Mutating an antibody Fv against a bacterial MmcQ/YjbR family protein

The target is an MmcQ/YjbR family DNA-binding protein: MTGRQNKSRTRTRKTEPVGIETVREIALALPGVEEGLSSGCPTFRVRGKIVAKLHRDGDSLLIKIDYLKRDILTNADPETFYVTDFYSCYPMVFVRLARVSRDVLRDLLVAAWRIEAPKRLVETYEGLKTDV

The starting antibody is: VH: EVQLVESGGGLVQPGGSLRLSCATSGYISPNLWKHWMRQAPGKGLEWVAGIIPFRDITSYADSVKGRFTISVDKSKNTLYLQMNSLRAEDTAVYYCARLEPDPNGDIFEFRYVWGQGTLVTVSS VL: DIQMTQSPSSLSASVGDRVTITCRASQDTDDPFNWYQQKPGKAPKLLIYYTDNLESGVPSRFSGSGSGTDYTLTISSLQPEDFATYYCQQFHSYRLTFGAGTKVEIK

Predicted starting complex, target first:
């Protein structure tokens, strides 16, 4: 075994790819989110509503988003964020997991959860994070 | 087990009009694509028009643009195709179809359910 | 617009044969892709949705595969009731596009 350390490479988090395990870590920490399958693909739901779904290619995550934010992301970084014609009429965006940072993925998953979660659940969660 | 039932077909003269209806057994959700297809005798399937109400998007095959109008009446759970200026080449069985969720409620599976069709004959 | 090239236009096969029907889309759009079966005098019936998902009640001898521009419907062991015309279909640019159809005749 080589004594070579990867510490210099691992301390540069912005280049580390994320994958489905990162998605699980973040999404399942959100209140009420459960993982299931849809057509064999990992799918994350809150109260039965889709928050995110692994795309059939295994490389992209389909995630709930408002249309304006989607337009901003797909115009600014089309190599990471894209949409196909079928999904363009829905408030969804594809995220290439190998290109997105962990922090950006977390922000997107929290925002997607906030769109679909019951308002009382969101209010309780946000009350715990901000102040009484 | 969504059921779609087309009606309003019949014999009409060239230049005439018909309105086709497609009744559903459940809610006609505004976020699900709905379409009309047709099949001329002995020919393949042809898409005619589509609608997704929650985006106010309609689309039409070039052969029917300006003559046909697709619409939805949510209160009656009914999809319509208004056909004006009918021509002999519009003779076909017309089918409605609706995007349906899979059993787990996933609307992104591109699963369509079709009706049984209604015959439109355009002849003098 | 998407052009769909479906082949063969017709085929004749014996009961028990493996049958393969292909569709090629003119563009790789990553949009959903379906297969339908139609028997004479009847409405089209969904067999396969979104590339490879079997519709409820469809026998397991039917399967779908593909990606990009190339998609395949396979019947692993042809049965007499599989005599029908098969159509592929893809969504793109808010339109549905169908292949021209493949007529399967049992020898």
């Amino acid at each position: 075994m080589t004594g070579r350390q990867n510490k210099s490479r691992t301390r540069t988090r912005k280049t580390e790819p994320v994958g489905i395990e990162t998605v699980r870590e973040i999404a399942l920490a959100l209140p009420g989110v459960e993982e299931g399958l849809s057509s064999g693909c990992p799918t994350f739901r809150v109260r039965g509503k889709i928050v995110a779904k692994l795309h059939r290619d295994g490389d992209s995550l389909l995630i709930k988003i408002d249309y304006l934010k989607r337009d901003i992301l797909t115009n600014a970084d089309p190599e990471t964020f894209y949409v196909t014609d079928f999904y363009s009429c829905y408030p969804m965006v594809f995220v290439r997991l190998a290109r997105v940072s962990r922090d950006v993925l977390r922000d997107l998953l929290v925002a997607a959860w906030r769109i679909e979660a019951p308002k009382r659940l969101v209010e309780t969660y946000e009350g715990l994070k901000t102040d009484v | 087990e969504v059921q779609l039932v087309e009606s309003g077909g019949g014999l009409v003269q060239p230049g005439g009009s018909l309105r086709l209806s497609c009744a559903t057994s459940g809610y006609i959700s505004p976020n699900l694509w709905k379409h009309w297809m047709r099949q001329a005798p002995g020919k393949g399937l042809e898409w005619v028009a589509g609608i997704i109400p929650f985006r106010d998007i309609t689309s039409y095959a070039d052969s029917v643009k300006g003559r046909f109008t697709i619409s939805v009446d949510k209160s009656k759970n009914t999809l319509y195709l208004q056909m004006n200026s009918l021509r002999a080449e519009d003779t076909a069985v017309y089918y409605c179809a609706r995007l349906e969720p899979d059993p787990n409620g996933d609307i992104f599976e591109f699963r369509y359910v079709w009706g049984q069709g209604t015959l439109v004959t355009v002849s003098s | 617009d998407i052009q769909m090239t479906q082949s063969p236009s017709s085929l004749s096969a014996s009961v028990g044969d493996r049958v393969t029907i292909t569709c090629r889309a003119s563009q790789d759009t990553d949009d959903p892709f379906n297969w339908y079966q139609q028997k004479p005098g009847k409405a089209p019936k969904l067999l396969i949705y979104y590339t490879d998902n079997l519709e409820s009640g469809v026998p397991s001898r039917f399967s779908g595969s593909g990606s990009g521009t190339d998609y395949t419907l396979t019947i692993s062991s042809l049965q007499p009731e599989d005599f029908a015309t098969y159509y592929c279909q893809q969504f793109h640019s808010y339109r549905l596009t169908f292949g021209a159809g493949t007529k399967v005749e049992i020898k």

All structures and effects here are computational, with a prediction rather than an assay deciding each outcome.

Round 1 makes H:W33V (H: and L: mark the antibody's heavy and light chains, each numbered sequentially; target residues have no prefix). In CDR-H1, H:W33 rests against C89. According to the prediction, the variant binds far worse than the parent, the best design so far. It cannot be placed reliably on the target, probably because valine leaves much of the tryptophan's space empty.

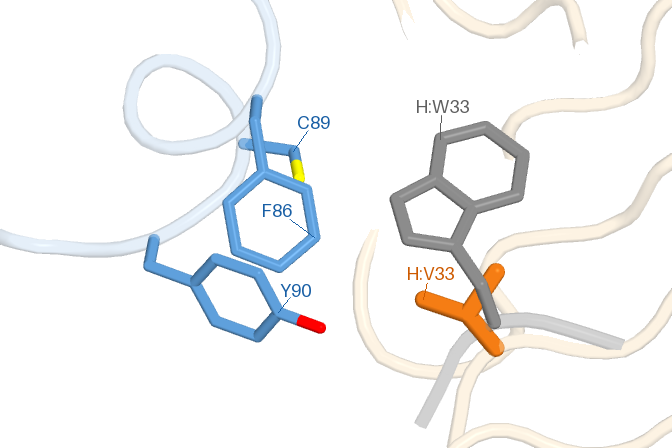
H:W33V overlaid on the parent's pose near F86, C89 and Y90, with the old side chain gray, the new one orange and target residues blue. These views use one predicted model apiece and draw its polar contacts as dashes; the text counts only contacts that most of the models share.

Round 2 pairs H:F108A with L:F91Y. H:F108 in CDR-H3 nestles among I50, Y87, Y90 and M92, while L:F91 in CDR-L3 lies against D85 and F86. With both in place, the model has the binder underperforming the parent by a wide margin. Alanine only grazes F86, and tyrosine keeps F86 but loses D85. Emptying a hydrophobic patch looks costly, though either mutation could contribute.

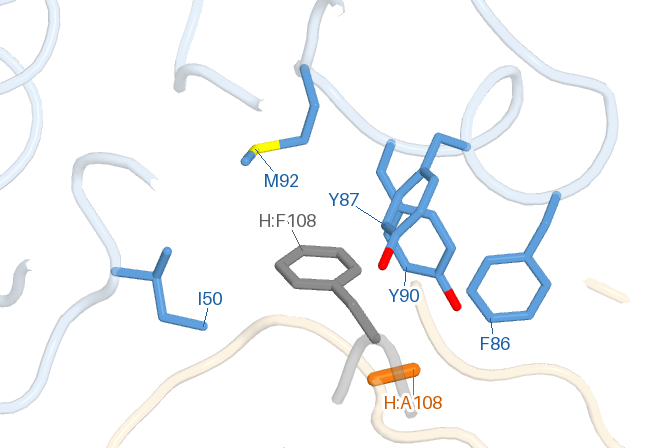
H:F108A with I50, F86, Y87, Y90 and M92.

Round 3 combines H:E109N, replacing a hydrogen-bond partner of S38 and S39, with L:S93Y, at a serine that bonds to D85 through both backbone and side chain. The predicted effect on binding is strongly negative. No dependable complex emerges. Asparagine may fall short of the target's serines, or tyrosine may crowd D85.

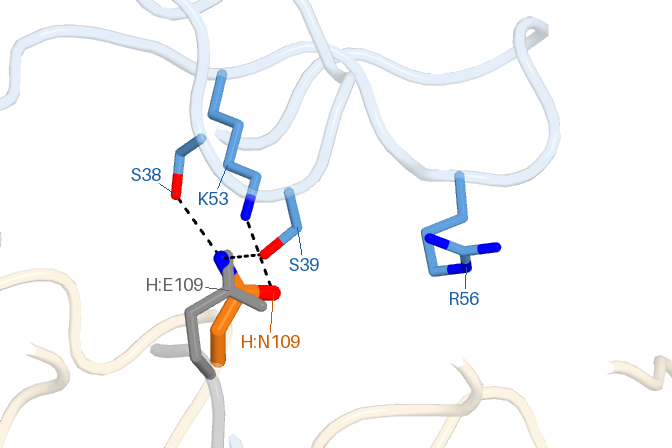
H:E109N with S38, S39, K53 and R56.

Round 4 tries H:D102Y and L:D30S. H:D102 just brushes S38, whereas L:D30 in CDR-L1 hydrogen-bonds to H55 and leans on H55 and T84. Relative to the parent, the pair reduces predicted binding. The tyrosine finds no lasting partner, and the serine, perhaps too short, gives up the H55 bond.

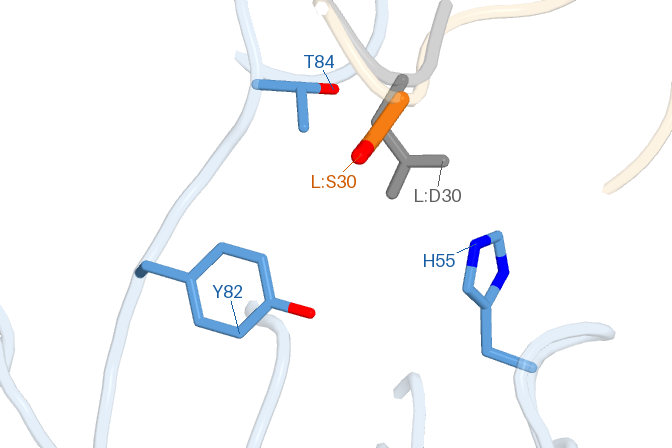
L:D30S with H55, Y82 and T84.

Round 5 changes the H55 partner with L:D30N and the ring against D85 and F86 with L:F91L. Introducing both is expected to lower binding sharply. The complex is too uncertain to read. Leucine may be a poor substitute for a flat ring beside F86, but this round cannot separate the two mutations.

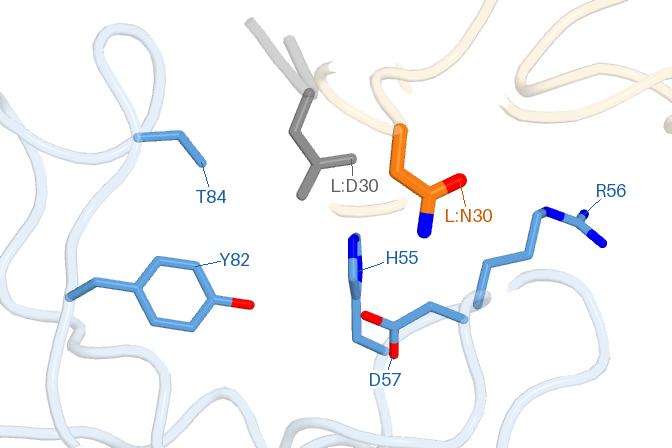
L:D30N with H55, R56, D57, Y82 and T84.

Round 6 joins H:N104S, at a CDR-H3 residue lying against R45, to L:S93Y at the serine bonded to D85. The prediction has this variant binding far worse than the parent. Its position on the target is unresolved. Two large losses now share L:S93Y, casting suspicion on bulk there, although it is never tested alone.

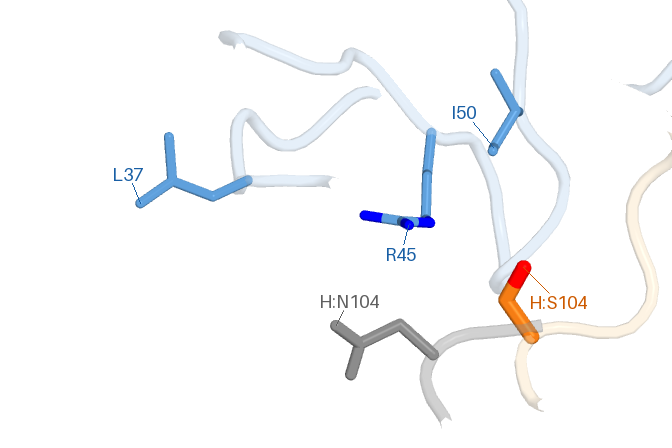
H:N104S with L37, R45 and I50.

Round 7 makes H:I107W, where isoleucine contacts Y90, and L:F91E, again beside D85 and F86. With these in place, the modelled binder falls far short of the parent. No trustworthy arrangement is found. Glutamate would put a negative charge near D85, and tryptophan may be too large for its site.

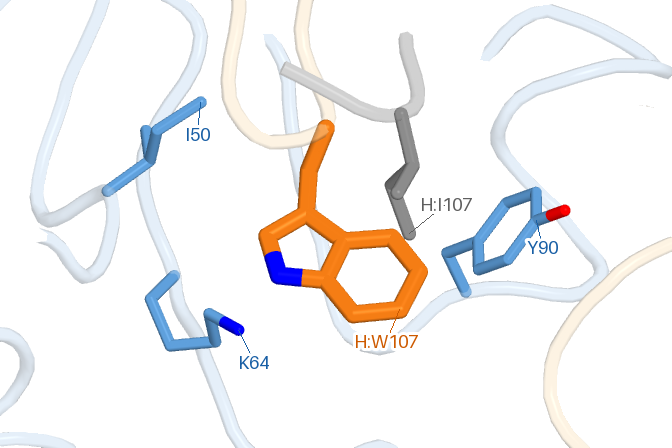
H:I107W overlaid on the parent's pose near I50, K64 and Y90.

Round 8 changes two residues that touch F86, through H:L99I and L:F91M. The computed effect on binding is strongly negative. Although both mutations stay hydrophobic, the docking becomes unreliable, suggesting that shape matters around F86 as well as greasiness.

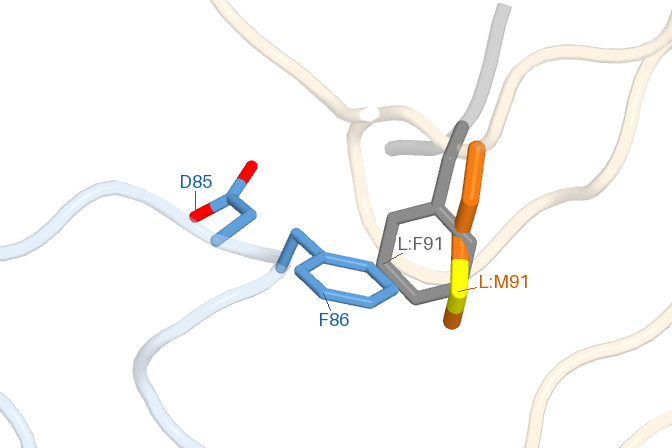
L:F91M with D85 and F86.

Round 9 pairs H:N104D, next to R45, with L:H92Y, at a histidine hydrogen-bonded to D85. What the variant does to predicted binding is reduce it. The aspartate only skims R45 and G48, forming no salt bridge. The tyrosine scarcely reaches D85, and L:S93 loses its side-chain bond there too. Loosening the hold on D85 is a plausible cause.

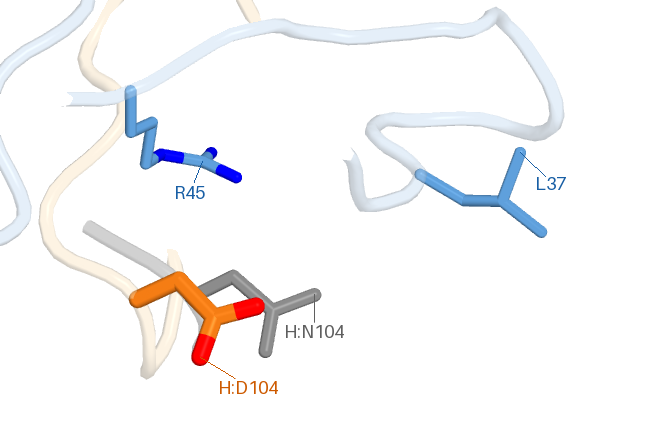
H:N104D with L37 and R45.

Round 10 makes H:G105F alone, at a CDR-H3 glycine with no persistent target contact. Introducing it is predicted to lower binding greatly. The model cannot settle on a complex, and contacts offer no explanation. The loop may need a backbone shape that glycine adopts easily and phenylalanine does not.

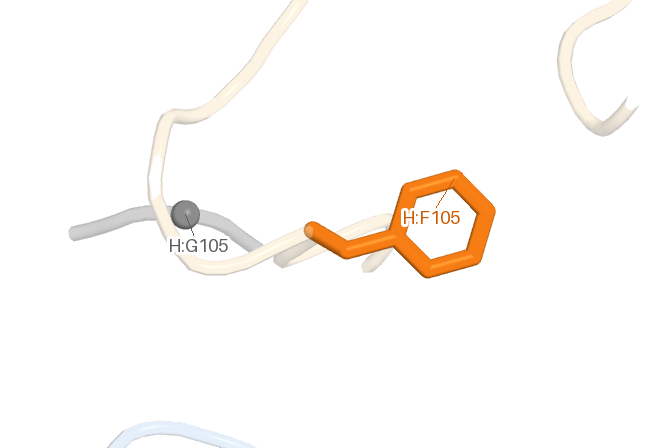
H:G105F overlaid on the parent's pose, with no target residue close enough to draw.

Round 11 tests L:D30N by itself, at the aspartate touching H55 and T84. According to the prediction, this variant binds better than the parent, and it becomes the new parent. Asparagine keeps the H55 hydrogen bond, and neighbouring L:D31 gains contacts with T84 and F86, although L:S93 loses its side-chain bond to D85. The amide probably helps by shedding negative charge near the target's D57 while keeping a reach that serine lacks. This also implicates L:F91L in round 5.

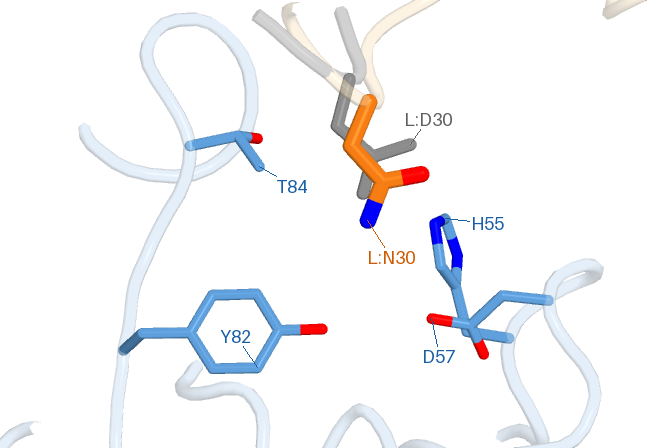
L:D30N with H55, D57, Y82 and T84.

Round 12 combines H:W33F and L:D31Y. In this parent, H:W33 touches F86 and C89, while L:D31 fits against T84 and F86, hydrogen-bonding to T84 and the F86 backbone. With both mutations, the binder appears in the model to underperform the parent badly. No convincing complex forms. Tyrosine likely cannot reproduce those short polar links, and phenylalanine may underfill the tryptophan's site.

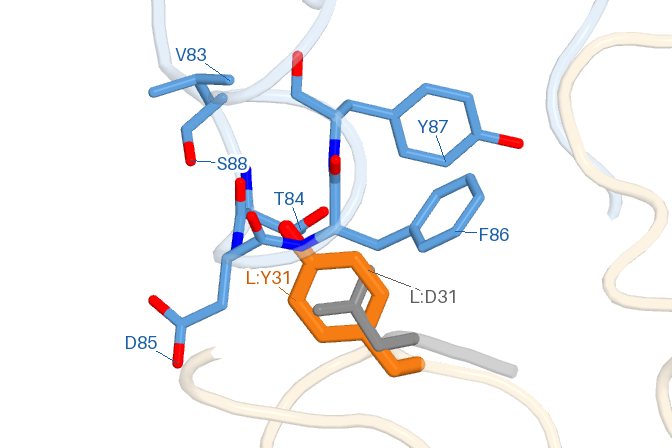
L:D31Y overlaid on the parent's pose near T84, D85, F86 and Y87.

Round 13 makes H:I52L, at a CDR-H2 residue against C89 and Y90, and H:F110G, at a CDR-H3 ring against F86. The predicted effect on binding is positive, and both are carried forward. Leucine keeps only C89, and glycine hardly meets F86. Elsewhere, H:D106 gains a salt bridge to K53, the H:N104 backbone bonds to R45, and L:Y50 bonds to Y87. Removing a ring may let the loops settle differently, but neither mutation can be credited alone.

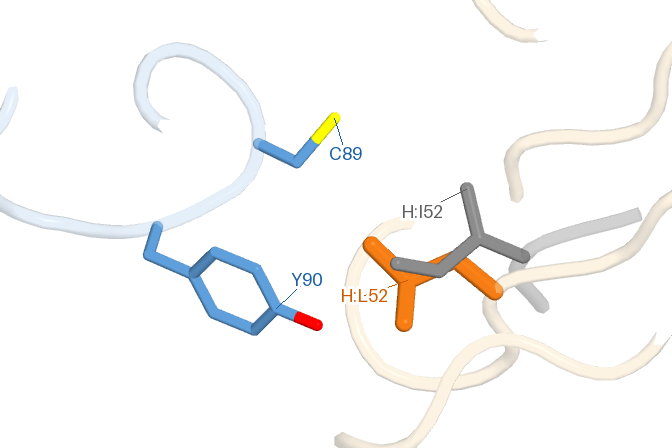
H:I52L with C89 and Y90.

Round 14 changes two partners of Y90, with H:N31K at a residue that bonds to it through the backbone and H:I107P at one that rests against it. The pair improves predicted binding and joins the parent. Both Y90 contacts survive. H:D102 gains a salt bridge to R45 and H:R55 regains its packing on C89, while H:D106 lets go of S38 and K53. Proline may steady CDR-H3 in a useful shape, though lysine's share is unknown.

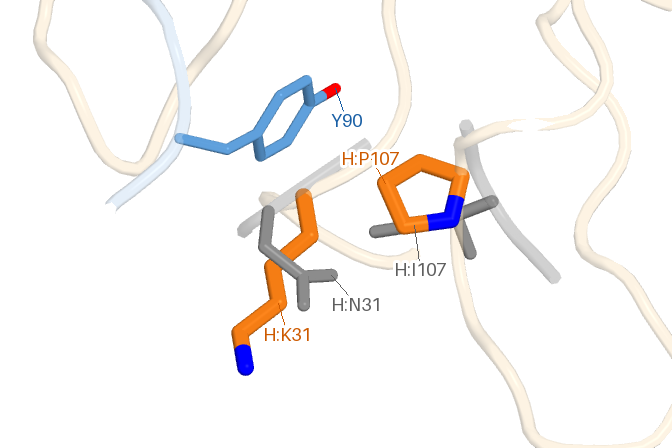
H:I107P and H:N31K with Y90.

Round 15 makes H:D102G, at the aspartate now paired with R45. Introducing it is expected to leave binding about the same, so the parent stays. Glycine makes no stable contact, and H:D106 switches its salt bridge from R45 to K53. These charge pairs seem interchangeable enough that the one from H:D102 is dispensable.

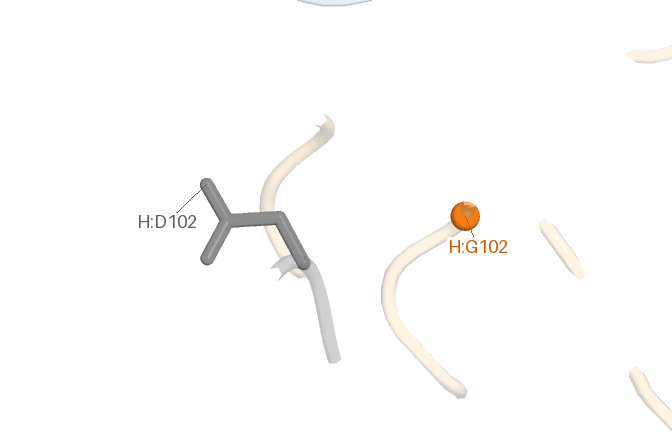
H:D102G with the parent overlaid on the variant's pose and no target residue close enough to draw.

Round 16 tries L:N30Y and L:D31E. L:N30 now hydrogen-bonds to H55 and D57, and L:D31 to T84 and the backbone of D85 and F86. According to the prediction, the variant binds worse than the parent. Glutamate preserves the aspartate's contacts, but tyrosine only brushes H55, T84 and Y87, making the lost asparagine bonds the likelier cause.

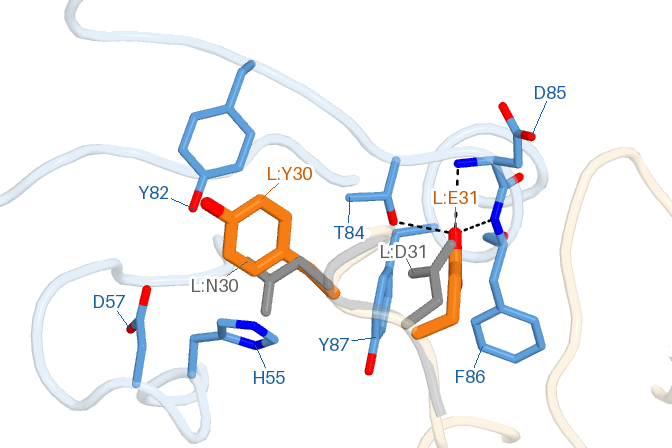
L:D31E and L:N30Y with H55, D57, T84, D85, F86 and Y87.

The best design comes from round 14 and carries H:N31K, H:I52L, H:I107P, H:F110G and L:D30N. It is predicted to bind far better than the starting antibody, with a confidently modelled interface.

Its sequence is: VH: EVQLVESGGGLVQPGGSLRLSCATSGYISPKLWKHWMRQAPGKGLEWVAGILPFRDITSYADSVKGRFTISVDKSKNTLYLQMNSLRAEDTAVYYCARLEPDPNGDPFEGRYVWGQGTLVTVSS VL: DIQMTQSPSSLSASVGDRVTITCRASQDTNDPFNWYQQKPGKAPKLLIYYTDNLESGVPSRFSGSGSGTDYTLTISSLQPEDFATYYCQQFHSYRLTFGAGTKVEIK

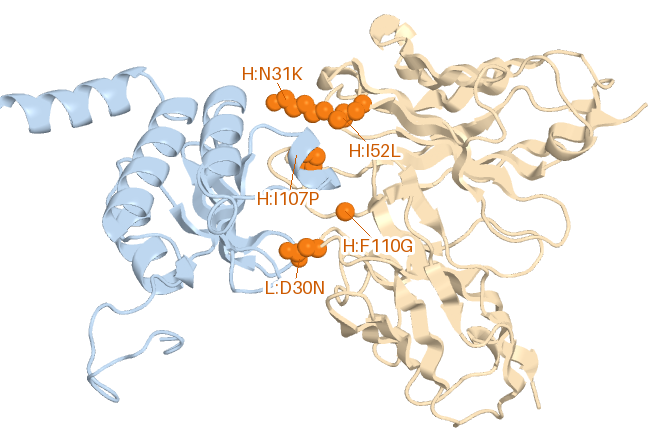
The final complex, with the target pale blue, the binder pale orange and side chains that differ from the start as orange spheres.

For this target, the predictions favor a close hydrophobic fit around the helical stretch from F86 to C89 and the adjoining Y90. That means tryptophan at H:33 against C89, leucine at H:99 and phenylalanine at L:91 against F86, and phenylalanine at H:108 among I50, Y87, Y90 and M92. Apart from H:33, the evidence for these comes from paired mutations.

Along the polar edge, they favor well-sized hydrogen-bonding groups: a neutral amide at L:30 for H55 and D57, aspartate at L:31 for T84 and the nearby backbone, and histidine and serine at L:92 and L:93 for D85. In CDR-H3 they favor keeping glycine at H:105, and they accept glycine at H:110 and proline at H:107, each alongside its partner mutation.

The predictions argue against shrinking the core aromatics, replacing L:F91 even conservatively, or putting large rings at the polar positions and H:105. Every variant that gains an aromatic ring in place of a non-aromatic residue is predicted to bind worse, while one that gives up the ring at H:110 is predicted to bind better, suggesting that fit counts for more here than bulk.